# Supplementary Note: Side-chain swaps in a helical minibinder against a methyl-accepting chemotaxis protein

The target is a methyl-accepting chemotaxis protein from Alphaproteobacteria, possibly a single domain of it. The binder is a 77-residue minibinder.

Target sequence: MLTCLALVAFNVASLGDIPKMATDLEAEARTLAAVSTFSPDFVSRIEAFSGDAQRLSTSLQNAGVGQDMPCIFQGIANDAQERAAEFTDADTQTEQDAAFMNLRVLMEDTVMLAPLAASAAADRADERNIALR

Starting binder sequence: MIEEAKKLLEEAKEVLEKVQKYEPSEEIDKKLEIVTKLLERVTDRVENEGKADEYIIYLLKFAISFYKKVLEELESQ

Co-folded model of the target and the binder:
């Protein structure tokens, strides 16, 4: 099921904290989708988003959340790194405009997917409560 | 990768069509709207722009799995 992930041993969230983590990632995505002008710290912000998506992915996997949710957020993290590289490599306004368009697509997807991750975590918590009964 | 994405897209549409024959609860319907909107966005990228990557493949597999789970729940009501 989770063939897309290599386990990474660092700050993962407990199951109860995943909904807030997802909400925070959604907020990051909305902010990045609204940016229309390049600044030197923009690439660093995209890379931070990628790290946050990776942390959410690993936390979902460790919590046992199913339905390929961890793989989706690993993909978001990987694509975010590619989006950051596109800005780093952009030499012309046309290249920068394309990079903004590609980033916006990814961020808009994330805004839609993050609530689903929060819901999946809530469902997982309910499953654990039933199993403990 | 584009041919795999097109196959997965067709499968997702087939399962969604079956799901649409039922009236889901408000909670299920809310999630269903989100996943279906994502499917529409991915459809545009795959069919109209010829774009596919591993992320799109995982998104499509997630949509199929989600629709199948919803269908099972609706069929068991």
């Amino acid at each position: 099921m989770l063939t897309c992930l290599a386990l990474v041993a660092f700050n993962v969230a407990s199951l109860g904290d995943i909904p807030k983590m997802a909400t925070d990632l959604e907020a990051e995505a909305r902010t990045l989708a609204a940016v229309s002008t390049f600044s030197p710290d923009f690439v660093s912000r995209i890379e931070a988003f990628s790290g946050d998506a990776q942390r959410l992915s690993t936390s979902l996997q460790n919590a046992g959340v199913g339905q390929d949710m961890p793989c989706i957020f690993q993909g978001i993290a990987n694509d975010a790194q590619e989006r950051a590289a596109e800005f780093t490599d952009a030499d012309t306004q046309t290249e920068q405009d394309a990079a903004f368009m590609n980033l916006r697509v990814l961020m808009e997807d994330t805004v839609m997917l993050a609530p689903l991750a929060a819901s999946a975590a809530a469902d997982r918590a309910d499953e654990r409560n039933i199993a403990l009964r | 990768m584009i041919e795999e994405a097109k196959k997965l897209l067709e499968e997702a549409k087939e399962v969604l069509e079956k799901v649409q024959k039922y009236e889901p609860s408000e909670e299920i319907d809310k999630k269903l709207e989100i996943v279906t909107k994502l499917l529409e966005r991915v459809t545009d990228r795959v069919e109209n722009e010829g774009k596919a990557d591993e992320y799109i493949i995982y998104l499509l597999k997630f949509a199929i799995s989600f629709y199948k789970k919803v269908l099972e729940e609706l069929e068991s009501q």

Every structure and every binding outcome in this note was computed, and none was measured, so whether any of these designs really binds is unknown.

The modelled site on the target is mostly helical. It combines a greasy strip (M69, I72, V105, L106, M112, L113, L116) with a scatter of acids (D68, D79, E82, E108, D109, D123). Two binder helices cover it. On helix 2, K31, R41 and R45 pair with target acids, while I34, K37 and L38 lie against M112 and its neighbors. On helix 3, Y55, Y58 and F62 supply aromatic contacts. The binder's D53, in the loop between these helices, sits near the target's D79, a like charge.

Each trial below changed the working design, meaning the best-ranked design up to that point.

## Trial 1: R45->M and Y55->S

The R45->M, Y55->S variant is likely to bind the target much less avidly than the working design. In the working design, binder R45 lay against V105 and formed a salt bridge with D109, while Y55 covered G75, I76 and L106 and hydrogen-bonded to D109. The variant's own placement was too uncertain to read new contacts from. Losing a charge and an aromatic ring together may explain the drop, but the two swaps cannot be separated. Neither was kept.

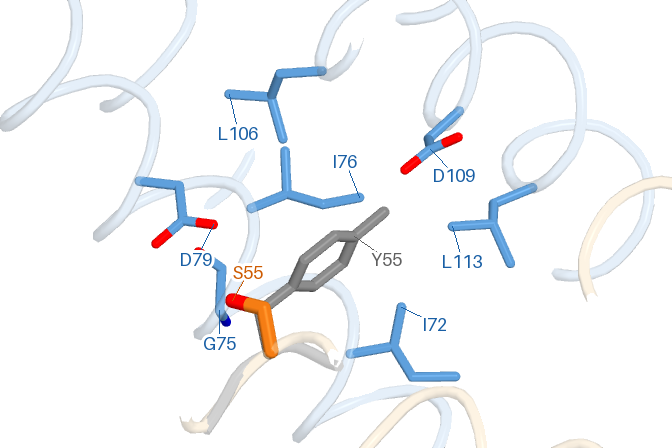
Y55->S, with the old side chain in gray, the new one in orange and target residues, including G75, I76, L106 and D109, in blue, laid onto the earlier design's pose. In every panel, a dashed line is a polar contact in that particular model; the discussion ignores those that don't recur across predictions.

## Trial 2: R41->F and K51->M

All told, the R41->F, K51->M variant is predicted to bind the target far more weakly. R41, mid-helix 2, had made salt bridges with E108 and D109, a hydrogen bond to the backbone of V105 and a contact with M112. K51, in the loop, only came near N102. No reliable placement emerged for the variant. Phenylalanine carries no charge to offer the two acids, a probable cause. The working design stayed unchanged.

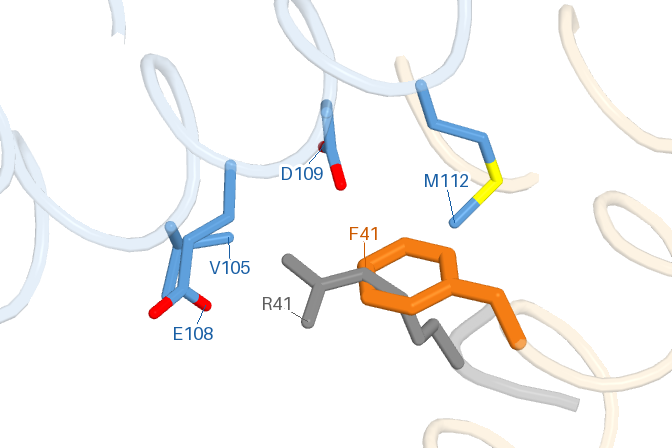
R41->F beside target residues V105, E108, D109 and M112.

## Trial 3: Y55->K and F62->H

Following Y55->K and F62->H, binding to the target was predicted to be greatly reduced. Both residues sit on helix 3: Y55 against G75, I76, L106 and D109, and F62 against M69, I72 and L116. The new contacts could not be read with any confidence. Both swaps put a more polar side chain against a largely greasy surface, which probably hurt, though their shares are unknown. Both were dropped.

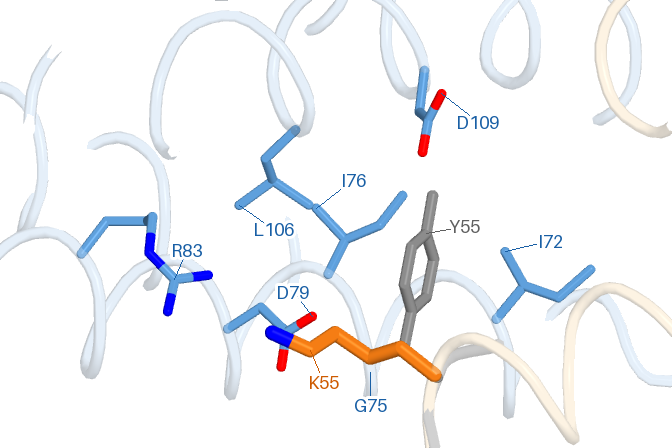
Y55->K laid onto the earlier design's pose, near target residues I72, G75, I76, D79 and D109.

## Trial 4: E33->K and K61->R

E33->K with K61->R is expected to improve binding. K33, on helix 2, had no steady target contact, and neither had the glutamate before it. On helix 3, K61 had only approached D68, whereas R61 settled against L2, and the neighboring Y58 gained I72. A positive charge in place of a negative one may suit this acidic target, but the pair was tested only together. Both swaps were carried forward into a new working design.

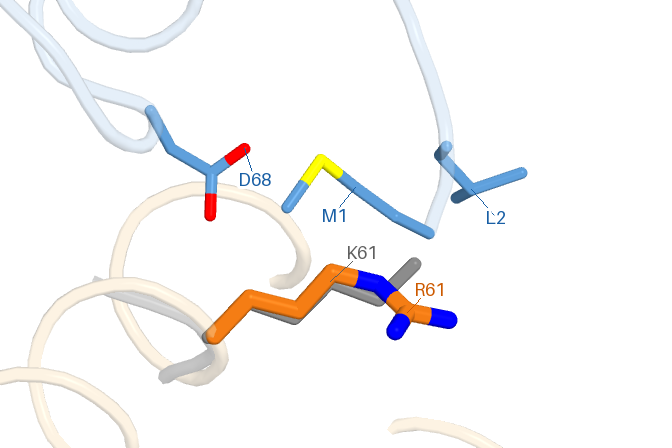
K61->R near target residues M1, L2 and D68.

## Trial 5: I34->V and D53->S

The I34->V, D53->S variant is predicted to show weaker binding than the working design. V34 still touched M112 and L116, as the isoleucine had. S53 came close to D79 without the like charge that D53 had placed there. Easing that repulsion evidently did not rescue the pair. Valine is slightly smaller than isoleucine and may fill the greasy strip less well. Neither swap was retained.

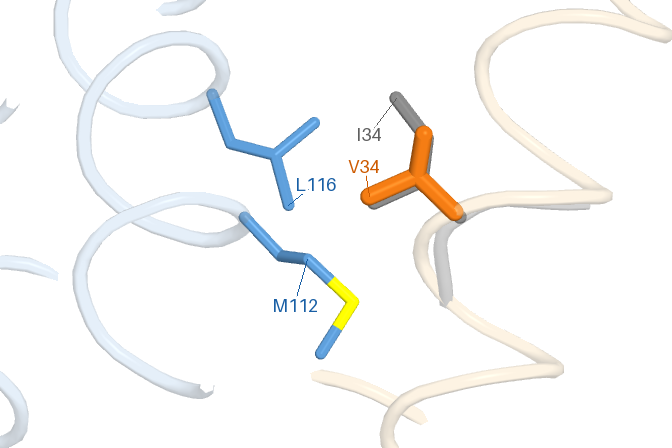
I34->V against target residues M112 and L116.

## Trial 6: L38->V and Y55->V

The L38->V, Y55->V variant is likely to bind the target much less avidly than the working design. V38 kept M112 and L113 but lost D109. Y55 had by now spread over I72, G75, I76, D109 and L113, with its hydrogen bond to D109; V55 kept only G75. Binder L59 picked up I72 and L113, apparently too little to compensate. Valine is greasy but small and has no hydroxyl, so it probably cannot replace the tyrosine. The working design stood.

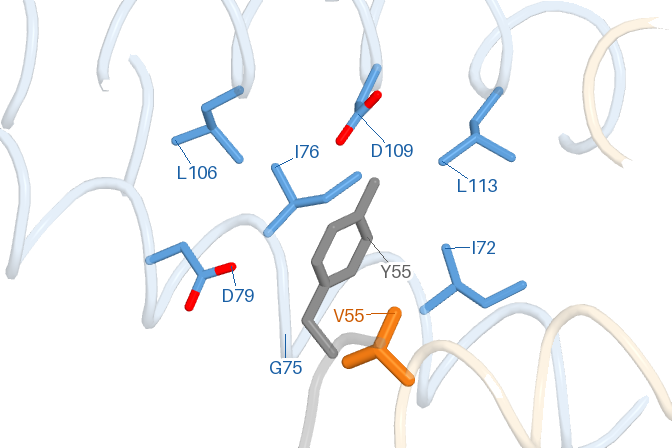
Y55->V among target residues I72, G75, I76, L106, D109 and L113.

## Trial 7: I34->Y and F62->L

All told, the I34->Y, F62->L variant is predicted to bind the target far more weakly. Y34 held M112 but lost L116. L62 held M69 and I72 but lost D68 and L116. Elsewhere, K31 gave up its salt bridge with D123 and R45 its contact with V105. Tyrosine may be too bulky at 34, and leucine lacks the ring of F62; the trial does not say which mattered more. Both were discarded.

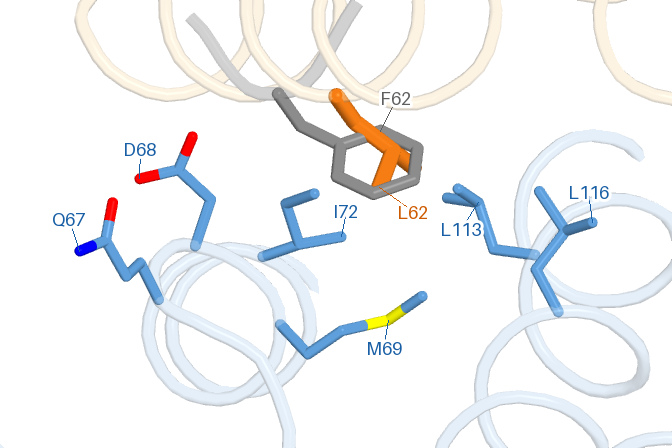
F62->L near target residues D68, M69, I72, L113 and L116.

## Trial 8: R45->F and Y58->S

Following R45->F and Y58->S, binding to the target was predicted to be reduced. F45 found no steady partner in place of V105 and D109. Y58 had rested on L2, C4, C71 and I72; S58 merely neared D68, C71 and I72. Salt bridges from K31 to D123 and from R41 to E108 also disappeared. Serine is probably too small to cover what the tyrosine covered, but F45 may share the blame. The swaps went no further.

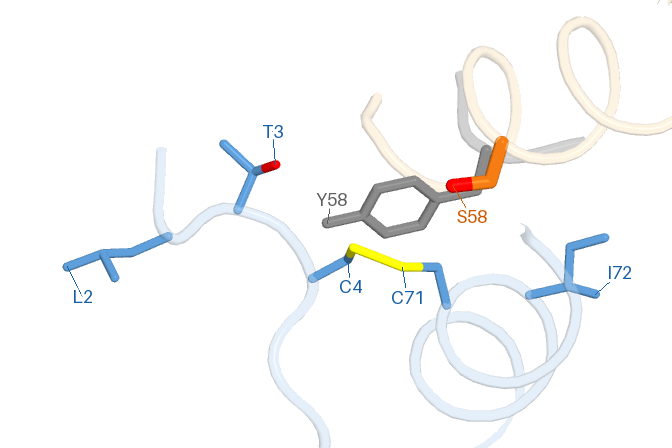
Y58->S near target residues L2, T3, C4, C71 and I72.

## Trial 9: L38->F and F66->Y

L38->F with F66->Y is expected to weaken binding greatly. F38 touched D109, M112 and L113, just as L38 had, and position 66 on helix 3 had no steady target contact before or after. The losses lay elsewhere: K31 with D123, I34 with M112 and R45 with V105. The larger ring at 38 might have displaced these neighbors, but the contacts alone do not settle it. The working design was left as it was.

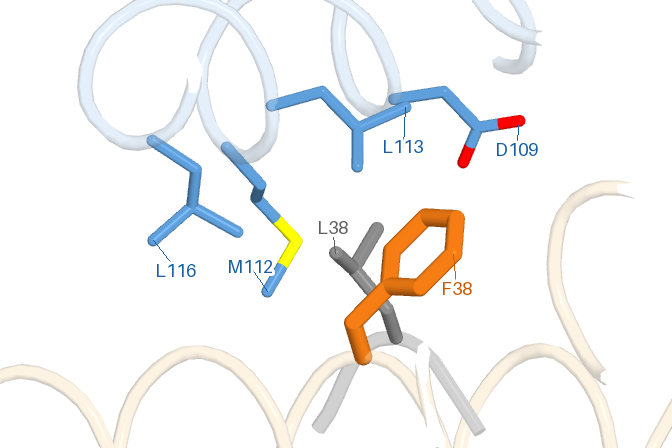
L38->F near target residues D109, M112, L113 and L116.

## Trial 10: R45->G and Y55->R

The R45->G, Y55->R variant is predicted to show much weaker binding than the working design. G45 touched nothing steadily. R55 formed salt bridges with D79 and D109 but gave up the tyrosine's contacts with I72, G75, I76 and L113. Two new charge pairs thus did not rescue the design, perhaps because this part of the site is largely greasy, although the loss of R45 clouds the comparison. Neither swap advanced.

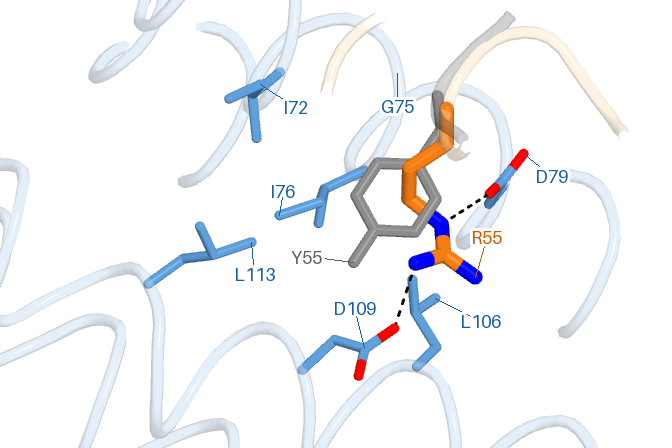
Y55->R near target residues I72, G75, I76, D79, D109 and L113.

## Trial 11: I34->V and R45->F

The I34->V, R45->F variant is likely to bind the target less avidly than the working design. V34 again touched both M112 and L116. F45 again lacked a steady contact, so the salt bridge with D109 was gone. R41 shifted onto V105 and D109 but lost its salt bridge with E108 and its hydrogen bond to the V105 backbone. The missing charge at 45 is one plausible cause, with valine's smaller size another. Both swaps were set aside.

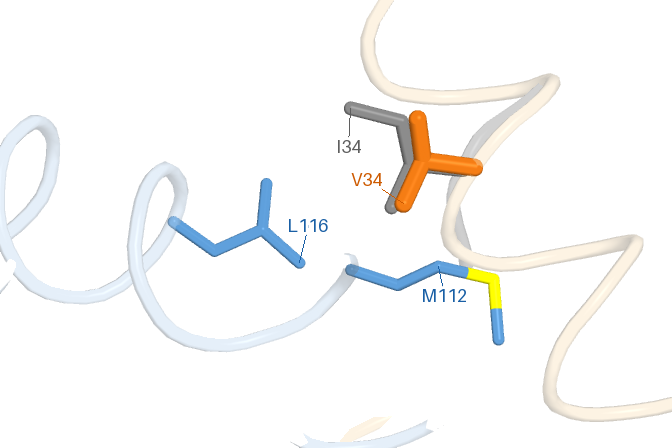
I34->V against target residues M112 and L116.

## Trial 12: R41->P and R61->Q

All told, the R41->P, R61->Q variant is predicted to bind the target far more weakly. R41 had held E108, D109, M112 and the V105 backbone, and R61 had rested on L2. The variant could not be placed dependably. Proline disrupts helices and carries no charge, so P41 is a likely culprit, though Q61 was not tested apart from it. The working design carried on unaltered.

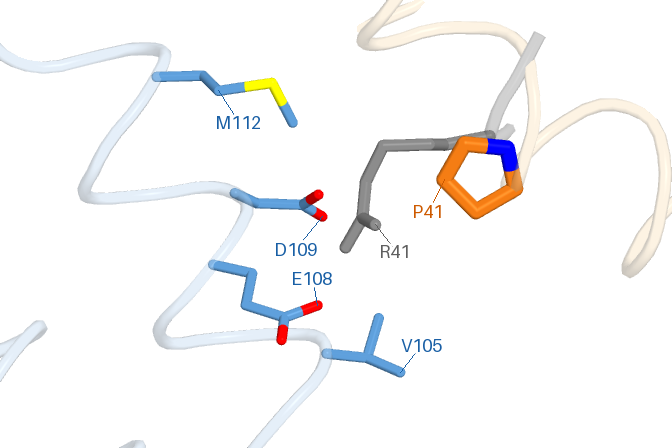
R41->P near target residues V105, E108, D109 and M112.

## Trial 13: I34->V and K37->A

Following I34->V and K37->A, binding to the target was predicted to be reduced. This time V34 kept L116 but lost M112. A37 only grazed M112, which the lysine had covered, and L38 lost D109. Both new side chains are smaller, which probably left M112 less well covered. The swaps were not adopted.

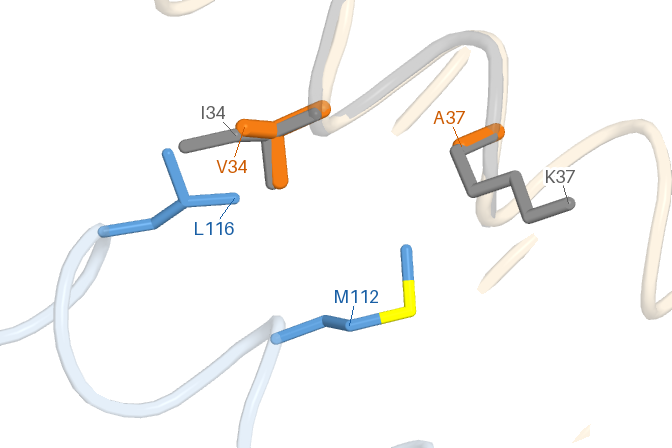
I34->V and K37->A near target residues M112 and L116.

## Trial 14: L59->E and R61->L

L59->E with R61->L is expected to improve binding. Both lie on helix 3. L59 had only approached I72 and L113, and E59 now sat near D109, a like charge. L61 lost the arginine's contact with L2. Around them, K31 gained L116, F62 gained L113 and Y55 gained D79, while Y55 lost I72 and L113 and Y58 lost C71. These mixed changes do not explain the gain. Both swaps entered the new working design.

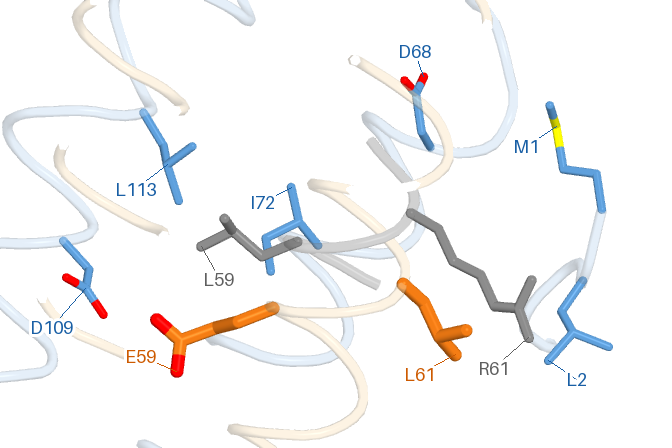
L59->E and R61->L near target residues L2, D68, I72, D109 and L113.

## Trial 15: K31->T and R45->Y

The K31->T, R45->Y variant is predicted to show much weaker binding than the working design. K31 had lain on L116, hydrogen-bonded to S119 and paired with D123; R45 had paired with D109 and touched V105. No trustworthy placement was obtained for T31 or Y45. Two positive charges facing acids were lost at once, a likely reason. Neither swap was kept.

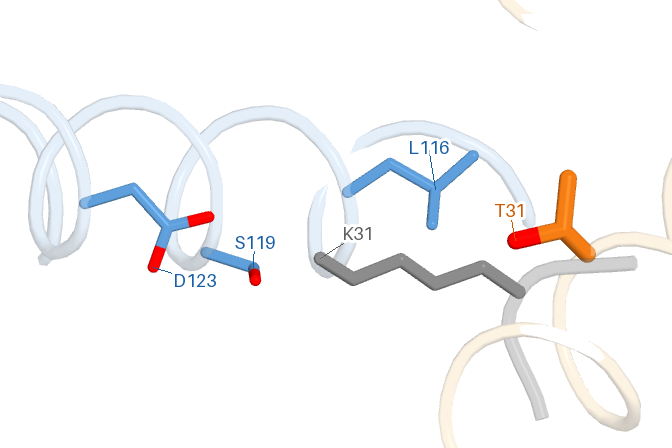
K31->T laid onto the earlier design's pose, near target residues L116, S119 and D123.

## Trial 16: L61->R and E72->K

The L61->R, E72->K variant is likely to bind the target much less avidly than the working design. Neither position, both on helix 3, had a steady target contact before or after. Y58 gained L2 and F62 gained L116, but R41 lost its hydrogen bond to the V105 backbone and Y55 its hydrogen bond to D109. Those losses fit the drop, though how the swaps caused them is unclear. The working design remained that of trial 14.

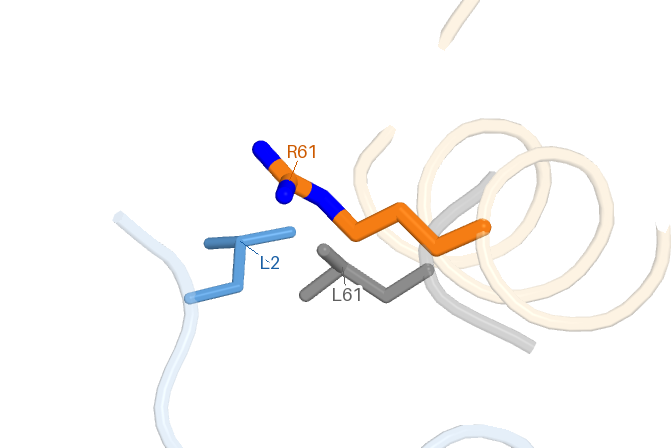
L61->R near target residue L2.

## The final design

The best-ranked design carried E33->K, L59->E and K61->L relative to the start, and is predicted to bind far more strongly than it.

Final binder sequence: MIEEAKKLLEEAKEVLEKVQKYEPSEEIDKKLKIVTKLLERVTDRVENEGKADEYIIYELLFAISFYKKVLEELESQ

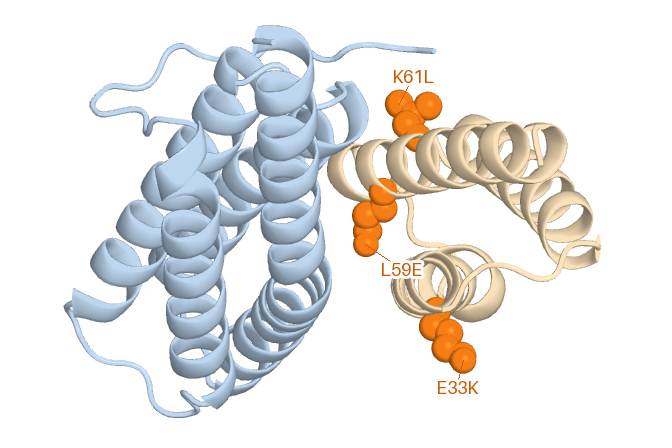
The whole final complex, with the target in pale blue, the binder in pale orange and the side chains that differ from the start as orange spheres.

## What this target wants from a binder

The predictions favor positive side chains on helix 2 facing the target's acids: K31 toward D123, R41 toward E108 and D109, and R45 toward D109. Every uncharged replacement tried there came out worse, though always alongside another swap. Between them, the predictions favor mid-sized greasy residues, I34 and L38, against M112 and its neighbors, with K37 also covering M112. Smaller and larger replacements at 34 and 38 both fared worse, again in pairs.

On helix 3, the predictions favor tyrosine at 55 and 58 and phenylalanine at 62. Serine, lysine, valine and arginine all accompanied large losses at 55, so neither charge nor grease alone seems to replace that tyrosine.

Positions 33, 59 and 61 tolerate change, but their gains came in pairs, and the value of arginine or leucine at 61 may depend on the surrounding sequence. The predictions advise against removing helix 2's positive charges, placing proline at 41 or trimming the aromatic residues. Like charges near the target's acids remain in the final design, and their cost was never isolated.